# Mutating a minibinder against a bacterial phosphohistidine phosphatase

The binder covered a surface of this bacterial phosphohistidine phosphatase made mostly of loops, where lysines and arginines lay beside a tryptophan, a leucine and prolines. A 79-residue helical minibinder laid its second helix across this patch. All structures and binding outcomes here came from computed models and their interface scores, not from measurement.

Target sequence: MKTLILLRHAKSDWEDPELADHDRPLAARGRDAAPRMSAWLKAHGPMPDLVLCSTATRARQTLALVLEALGAEPETRFDRGLYLAGGAGVLARLRQAPDAAATVMVVGHNPDLEQLSRRLATTGDRAALDRLAEKYPTAGLAVIELPVERWAEAGPGSRLIAFETPKTAGR

Starting binder: QEYTRPESDEERRAYDAEARRAQAEFDQVQDISPELFAAYQFWDEEYEDLREAGEDPDFPFDADMFRRALARLQRVLAQ

Here is the predicted structure of the unmutated complex.
Amino acid sequence: MKTLILLRHAKSDWEDPELADHDRPLAARGRDAAPRMSAWLKAHGPMPDLVLCSTATRARQTLALVLEALGAEPETRFDRGLYLAGGAGVLARLRQAPDAAATVMVVGHNPDLEQLSRRLATTGDRAALDRLAEKYPTAGLAVIELPVERWAEAGPGSRLIAFETPKTAGR
Amino acid sequence: QEYTRPESDEERRAYDAEARRAQAEFDQVQDISPELFAAYQFWDEEYEDLREAGEDPDFPFDADMFRRALARLQRVLAQ
């Protein structure tokens, strides 16, 4: 059994047109929303053993806020290949994770995480599946159980345990 | 075309076929520039705000959706 946490970066700041996109930071709304996901993880979710995070500024900032509020310091790997990866690119990198990490968190982008979560999670909590089918918003967090012993086997047929957003996590 | 979770084996097969088709079309634009990715991201976050405000814009995941989002944001970035 492996557990995957997919965390989309929080809301981006679009005010500076001169920024390269890789360097685009979080908006204030995003910085306020990200710690709510930590409260949910503390109360209900698994704790990550390993984090794979996009090198984009907004992904790094999201992770920093989440880990600070979580009070955790898991092994973290920043990977530029998680920027512009696509769902297939994220899956390829996930499949290379060490099998000693029972729980991996990926911090990344849409459409990648929306595509990947929908591809992997074919069963699970009905309300969560319905929300995931509608939209994977910024700071959205998916918890997926994979019936595999090795990350290299990650694929369809996994179970969606939870799908939370800043709006649902505060309830 | 809307992606929803299936309730039967037939619906599941149809959903999986649609997802594979959408992924293949997205993979054809794999070498998108950071500027085009920014355009998509801007639209995606705008769509999120519209839905929270009670709007219900069409947002099927497919190559046409991506091309429309890209065209929209190219106009914004050209200002």

Mutations were always in the binder, and each design was built on and compared with the best design so far.

## Glu45Arg and Glu48Ser

Binder Glu45 lay against the target's Lys11, Ser12, Trp14 and Thr138, hydrogen bonding to the first two. Glu48 touched target Pro137 and hydrogen bonded to Thr138's side chain and backbone.

This design scored far below the start and was dropped. No reliable pose emerged, but removing two acids and adding an arginine plausibly clashed with this basic surface.

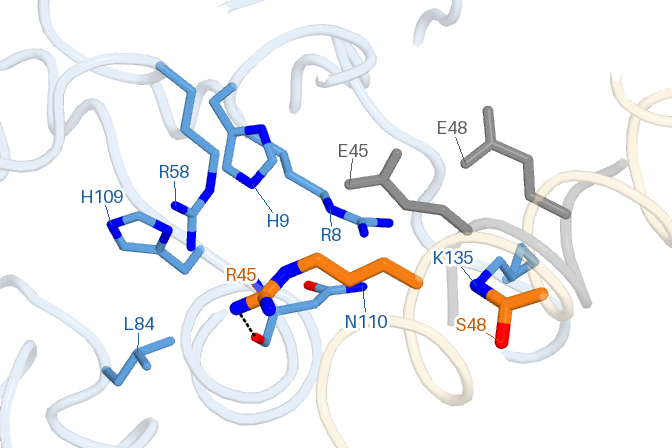
Glu45Arg and Glu48Ser near target Arg8, His9 and Lys135, with old side chains gray, new ones orange and target residues blue. Only one of the repeated predictions is pictured each time, with dashes for its possible hydrogen bonds; a bond that most other predictions lack is treated as absent in the text.

## Phe37Asn and Glu45Leu

Binder Phe37 rested on the target's Tyr83, Leu84 and His109, while Glu45 bonded to Lys11 and Ser12.

The pair ranked about level with the start, which stayed in place. In a shifted pose, Asn37 hydrogen bonded to target Asp21, and Leu45 kept the backbone bond to Lys11. New salt bridges from binder Glu52 and Glu55 to target Lys167 may have offset the lost Ser12 bonds.

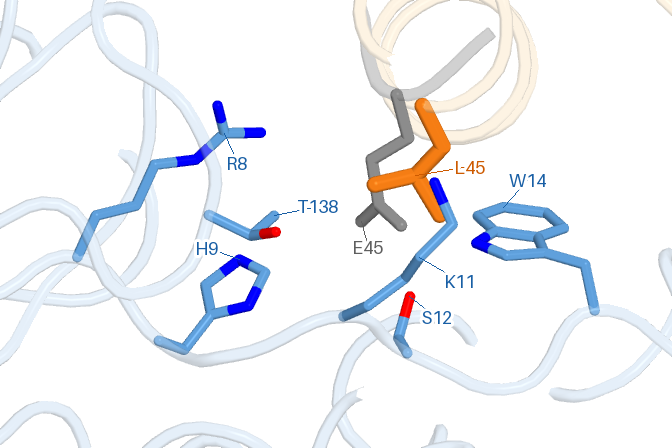
Glu45Leu beside target Lys11, Ser12 and Trp14.

## Gln23His, Phe37Gln and Gln41Asn

In the first helix, binder Gln23 hydrogen bonded to the target's Arg119. Phe37 covered target Tyr83, Leu84 and His109, and Gln41 touched Trp14.

The calculation strongly favored this trio, and all three were carried forward. His23 only grazed target Glu114, Gln37 bonded to the Asn110 backbone, and Asn41 stayed on Trp14. The pose shifted, bringing binder Glu52 and Glu55 to target Lys167 and binder Arg72 to Pro17. No single mutation could be credited.

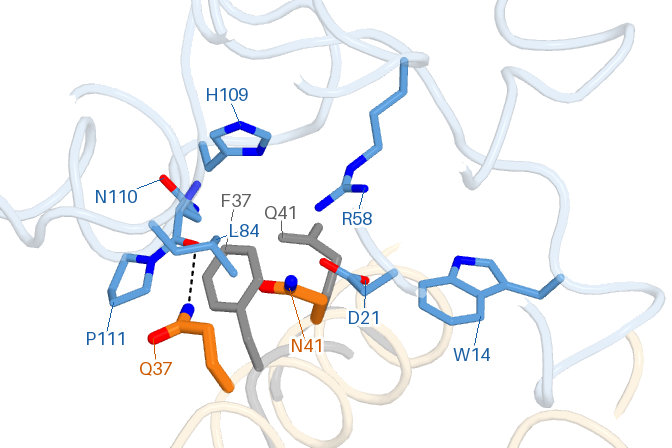
Phe37Gln and Gln41Asn among target Trp14, Leu84 and Asn110.

## Arg72Met

From the third helix, binder Arg72 hydrogen bonded to the backbone of target Pro17.

The ranking hardly moved, and arginine was retained. Met72 made no lasting contact, suggesting that this peripheral bond was worth little.

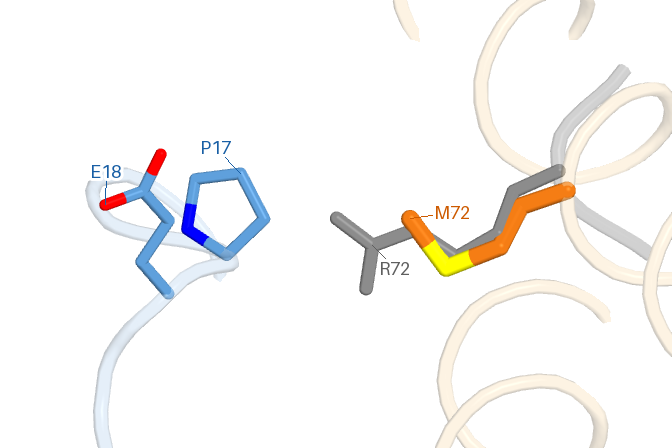
Arg72Met near target Pro17 and Glu18.

## Glu45Lys, Glu46Leu and Arg72Gln

Binder Glu45 hydrogen bonded to the target's Lys11, Ser12 and now Trp14. Glu46 brushed Trp14, and Arg72 reached Pro17.

These mutations were expected to hurt and were discarded. The binder docked differently, with Lys45 touching only Trp14, Leu46 disengaged, and Gln72 bonding to target Leu19 and Arg24. Repulsion between the new lysine and target Lys11 may have contributed.

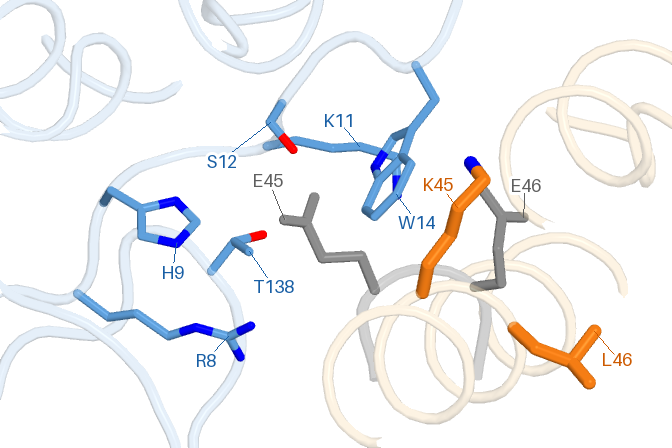
Glu45Lys and Glu46Leu near target Lys11, Ser12 and Trp14.

## Phe26Leu, Glu45Leu and Phe59Glu

Binder Phe26 leaned on target Pro111, Glu45 bonded to the Lys11–Trp14 loop, and Phe59 skimmed Arg29.

The design ranked worse and was set aside. In the shifted pose, Leu26 left Pro111, Glu59 remained marginal, and Leu45 touched Lys11 and Trp14 without hydrogen bonds. Leu45 had been tolerated earlier, so the other mutations or the lost bridge from binder Glu52 to target Lys167 may have shared the cost.

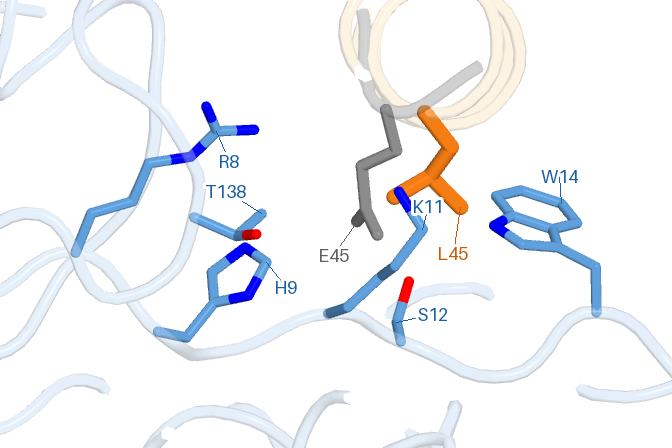
Glu45Leu with target Lys11, Ser12, Trp14 and Thr138.

## Tyr40Asn and Glu45Ile

Binder Tyr40 lay over the target's Asn110 and Pro111, and Glu45 held the loop around Ser12.

The pair was predicted to destabilize the complex greatly and was not kept. The model gave no trustworthy pose to explain this, though isoleucine lacks glutamate's hydrogen-bonding tip, and both new residues suit helices less well.

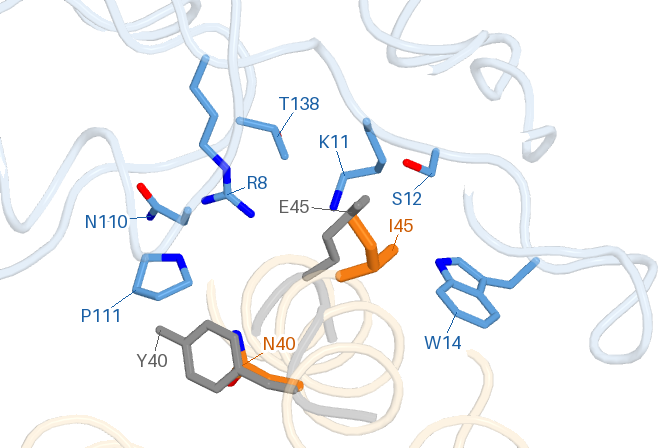
Glu45Ile and Tyr40Asn near target Ser12, Trp14, Asn110 and Pro111.

## Phe42Arg and Asp49Glu

Binder Phe42 contacted target Trp14 and Pro17, while Asp49 formed salt bridges with Lys11 and Arg29.

This design scored below the best design so far and went no further. Glu49 preserved both bridges, but Arg42 kept only Trp14. Losing the aromatic ring was the likelier cause, although it was not tested alone.

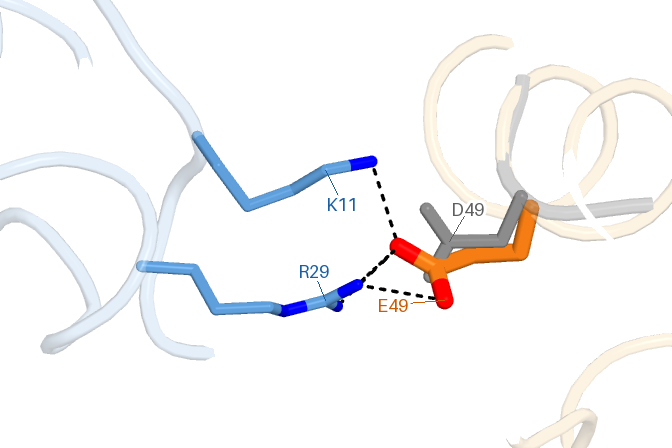
Asp49Glu with target Lys11 and Arg29.

## Glu45Asp and Glu48Arg

Binder Glu45 bonded to the target's Lys11, Ser12 and Trp14. Glu48 touched Lys135 and Pro137 and bonded to Thr138.

The calculation heavily disfavored the pair, so both glutamates stayed. Asp45 still bonded to Lys11 and Ser12, but Arg48 abandoned Thr138 for a salt bridge with target Glu114. Binder Asp44 also lost its bridge to target Lys135. The charge reversal probably disrupted more than it added.

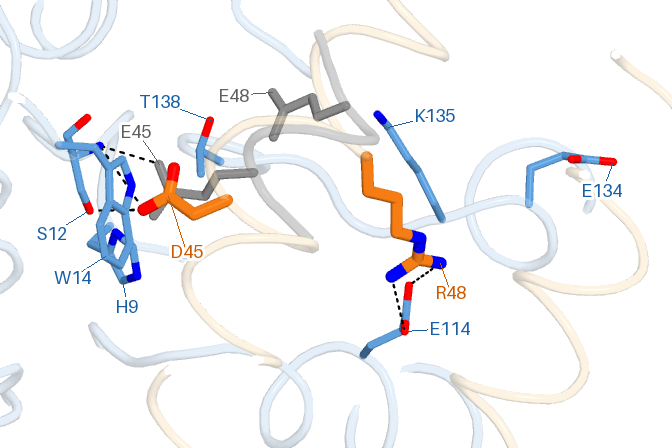
Glu45Asp and Glu48Arg near target Ser12, Glu114, Lys135 and Thr138.

## Asn41Met and Glu48Pro

Binder Asn41 touched target Trp14, and Glu48 hydrogen bonded to Thr138.

The result ranked far worse and was dropped. No dependable pose was found. Proline would remove the Thr138 bonds and could kink the binding helix, leaving methionine's own effect unknown.

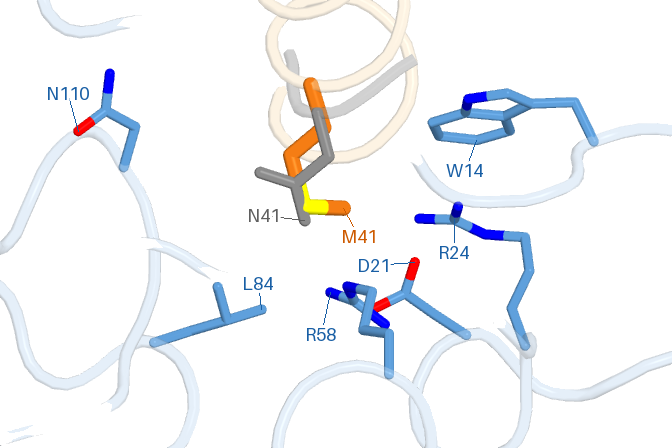
Asn41Met near target Trp14, Arg58 and Leu84.

## Asn41Gln and Trp43Phe

Binder Asn41 reached only the target's Trp14, while Trp43 had no consistent target contact.

Together they scored far above the best design so far and replaced it. The restored Gln41 touched Trp14 and Leu84 and hydrogen bonded to Arg58 and the Asn110 backbone. Binder Glu46 and Glu48 gained salt bridges to target Lys11 and Arg8, respectively. Glutamine's extra reach may have helped, but Phe43, though still off the target, could have acted through the binder's own packing.

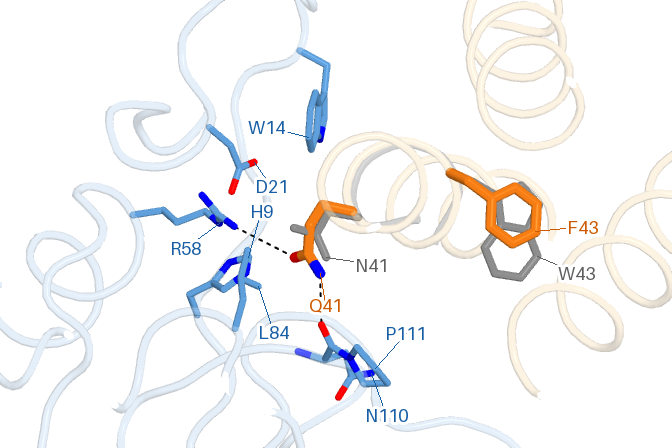
Asn41Gln and Trp43Phe, shown with target Trp14, Arg58, Leu84 and Asn110.

## Tyr40Ile and Glu48Asn

Binder Tyr40 sat on target Pro111. Glu48 paired with Arg8, touched Pro137 and bonded to Thr138.

These mutations were expected to hurt badly, and neither was retained. The pose shifted, Ile40 lost contact, and Asn48 kept only Pro137. A shorter, neutral side chain apparently could not serve Arg8 and Thr138 as glutamate had.

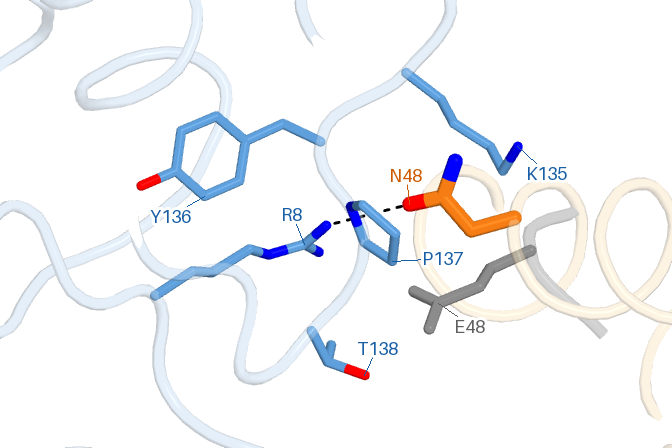
Glu48Asn near target Arg8, Pro137 and Thr138.

## Tyr40Lys and Phe59Gln

Binder Tyr40 covered target Pro111, and the loop residue Phe59 had only fleeting contact with Arg29.

The design scored about the same and was not adopted. Lys40 made no stable contact, and Gln59 grazed target Lys167. Binder Asp56 gained a bridge to Lys167, while Asp44 lost one to Arg8 and Glu48 lost part of its hold on Pro137 and Thr138. Tyr40 thus looked replaceable, pointing to position 48 as the previous design's main problem.

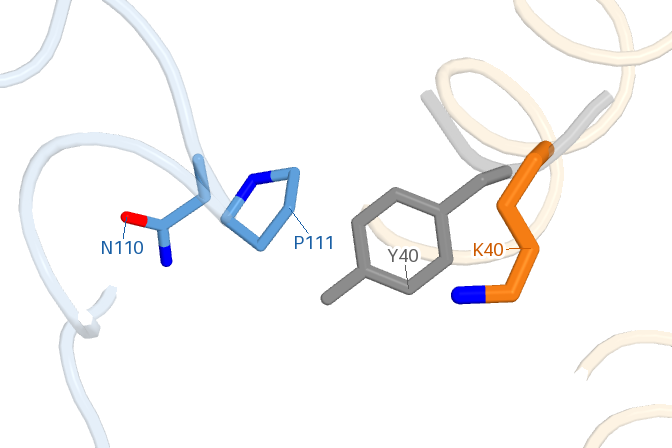
Tyr40Lys near target Asn110 and Pro111.

## Ala38Ser, Glu45Asp and Glu52Trp

Binder Ala38 lightly touched the target's Trp14 and Asp21, Glu45 bonded to the Ser12 loop, and Glu52 paired with Lys167.

The trio was predicted to destabilize the complex severely and was discarded. In a shifted pose, Ser38 met Asp21, Asp45 lost Thr138 and the Ser12 side-chain bond, and Trp52 only brushed Lys167. Shorter reach at 45 and the missing salt bridge could both have mattered.

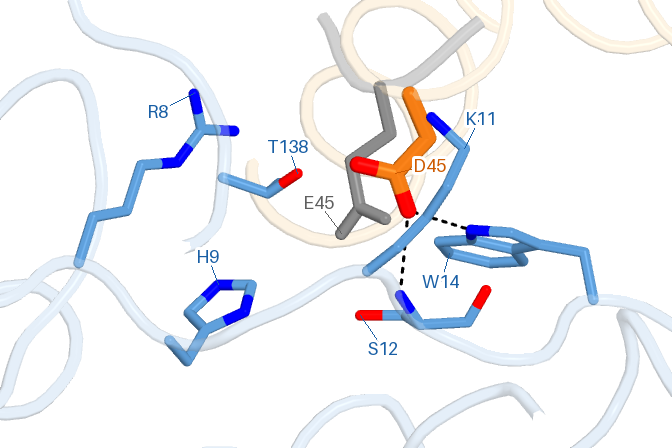
Glu45Asp beside target Lys11, Ser12, Trp14 and Thr138.

## Glu48Tyr

Binder Glu48 formed a salt bridge with target Arg8, lay against Pro137 and bonded to both the side chain and backbone of Thr138.

This single mutation ranked far worse, so glutamate stayed. Tyr48 rested on target Lys135 and Pro137 but made none of those polar bonds, and binder Gln41 lost target Arg58. Aromatic packing seemed a poor substitute for the carboxylate.

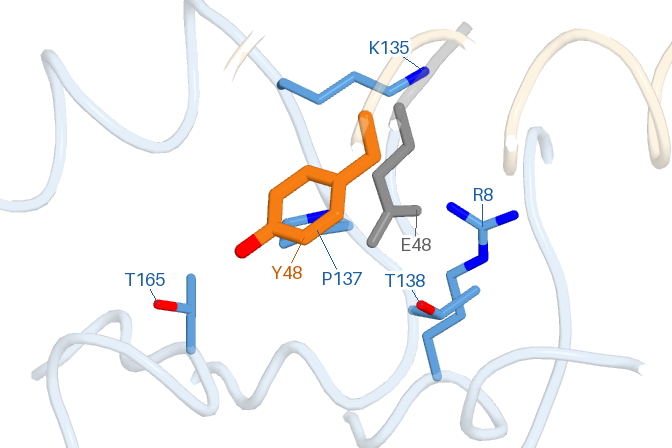
Glu48Tyr among target Arg8, Lys135, Pro137 and Thr138.

## Phe42Leu, Asp44Thr and Glu45Ser

Binder Phe42 touched the target's Trp14 and Pro17, Asp44 bridged Arg8 and Lys135, and Glu45 bonded to Lys11, Ser12 and Trp14.

The design scored far below the best design so far and was dropped. Leu42 kept only Trp14, Thr44 lost both bridges, and Ser45 bonded only to Lys11. Removing two acids from the helix face probably cost much of its charge complementarity.

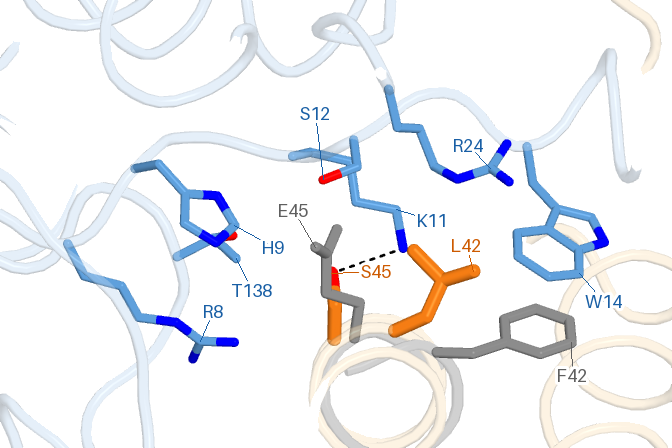
Glu45Ser and Phe42Leu near target Lys11, Ser12 and Trp14.

## Gln37Phe

Binder Gln37 by now touched only the target's Leu84.

Restoring phenylalanine was favored by the calculation, and it was kept. The ring contacted target Tyr83, Leu84, His109 and Pro111, and binder Ile32 and Pro34 settled onto Leu84. Covering this largely nonpolar patch apparently outweighed the polar contacts lost by binder Gln41 and Glu46. The earlier trio containing Phe37Gln may therefore have gained for other reasons.

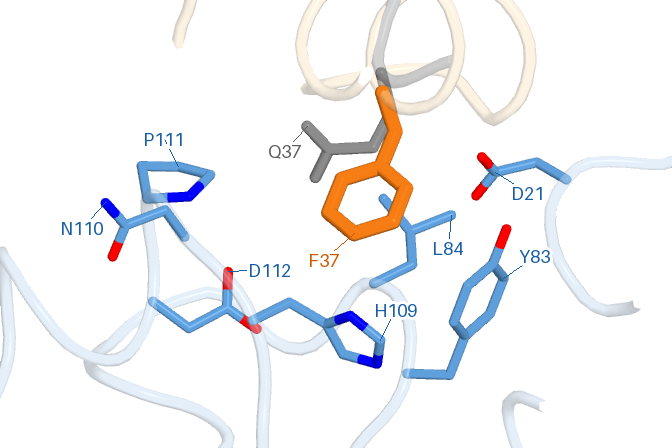
Gln37Phe among target Tyr83, Leu84, His109 and Pro111.

## The best design and what the target wants

Best overall sequence: QEYTRPESDEERRAYDAEARRAHAEFDQVQDISPELFAAYQFFDEEYEDLREAGEDPDFPFDADMFRRALARLQRVLAQ

This design ranked far better than the start, with a confidently predicted interface. Positions 37 and 41 had reverted, leaving only Gln23His and Trp43Phe. Neither held a steady target contact or was tested alone, so the contacts did not explain their effect.

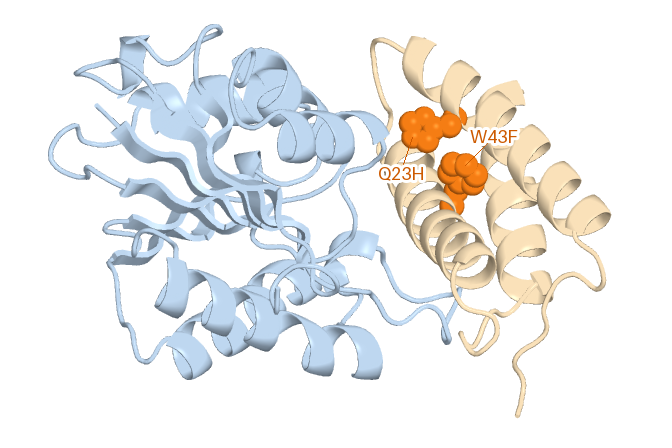
The final complex, with the target pale blue, the binder pale orange and side chains that differ from the start as orange spheres.

The predictions favored an acidic face on the binder's second helix. The clearest case was Glu48, bonded to target Arg8 and Thr138: every design replacing it ranked far worse. Glu45 suited the target's Lys11–Trp14 loop, although it was never mutated alone and one leucine design broke even. Binder Asp44 paired with target Arg8 and Lys135, Asp49 with Lys11 and Arg29, and Glu52 and Glu55 with Lys167.

Alongside these acids, the predictions favored phenylalanine over glutamine at binder position 37, against the target's Leu84 patch. More tentatively, they favored Gln41 and an aromatic residue at 42 beside target Trp14. Binder positions 40, 59 and 72 tolerated some substitutions. The calculation argued against designs with positive or shortened side chains at 45 and 48, an aromatic ring at 48, or proline in the middle of the binding helix.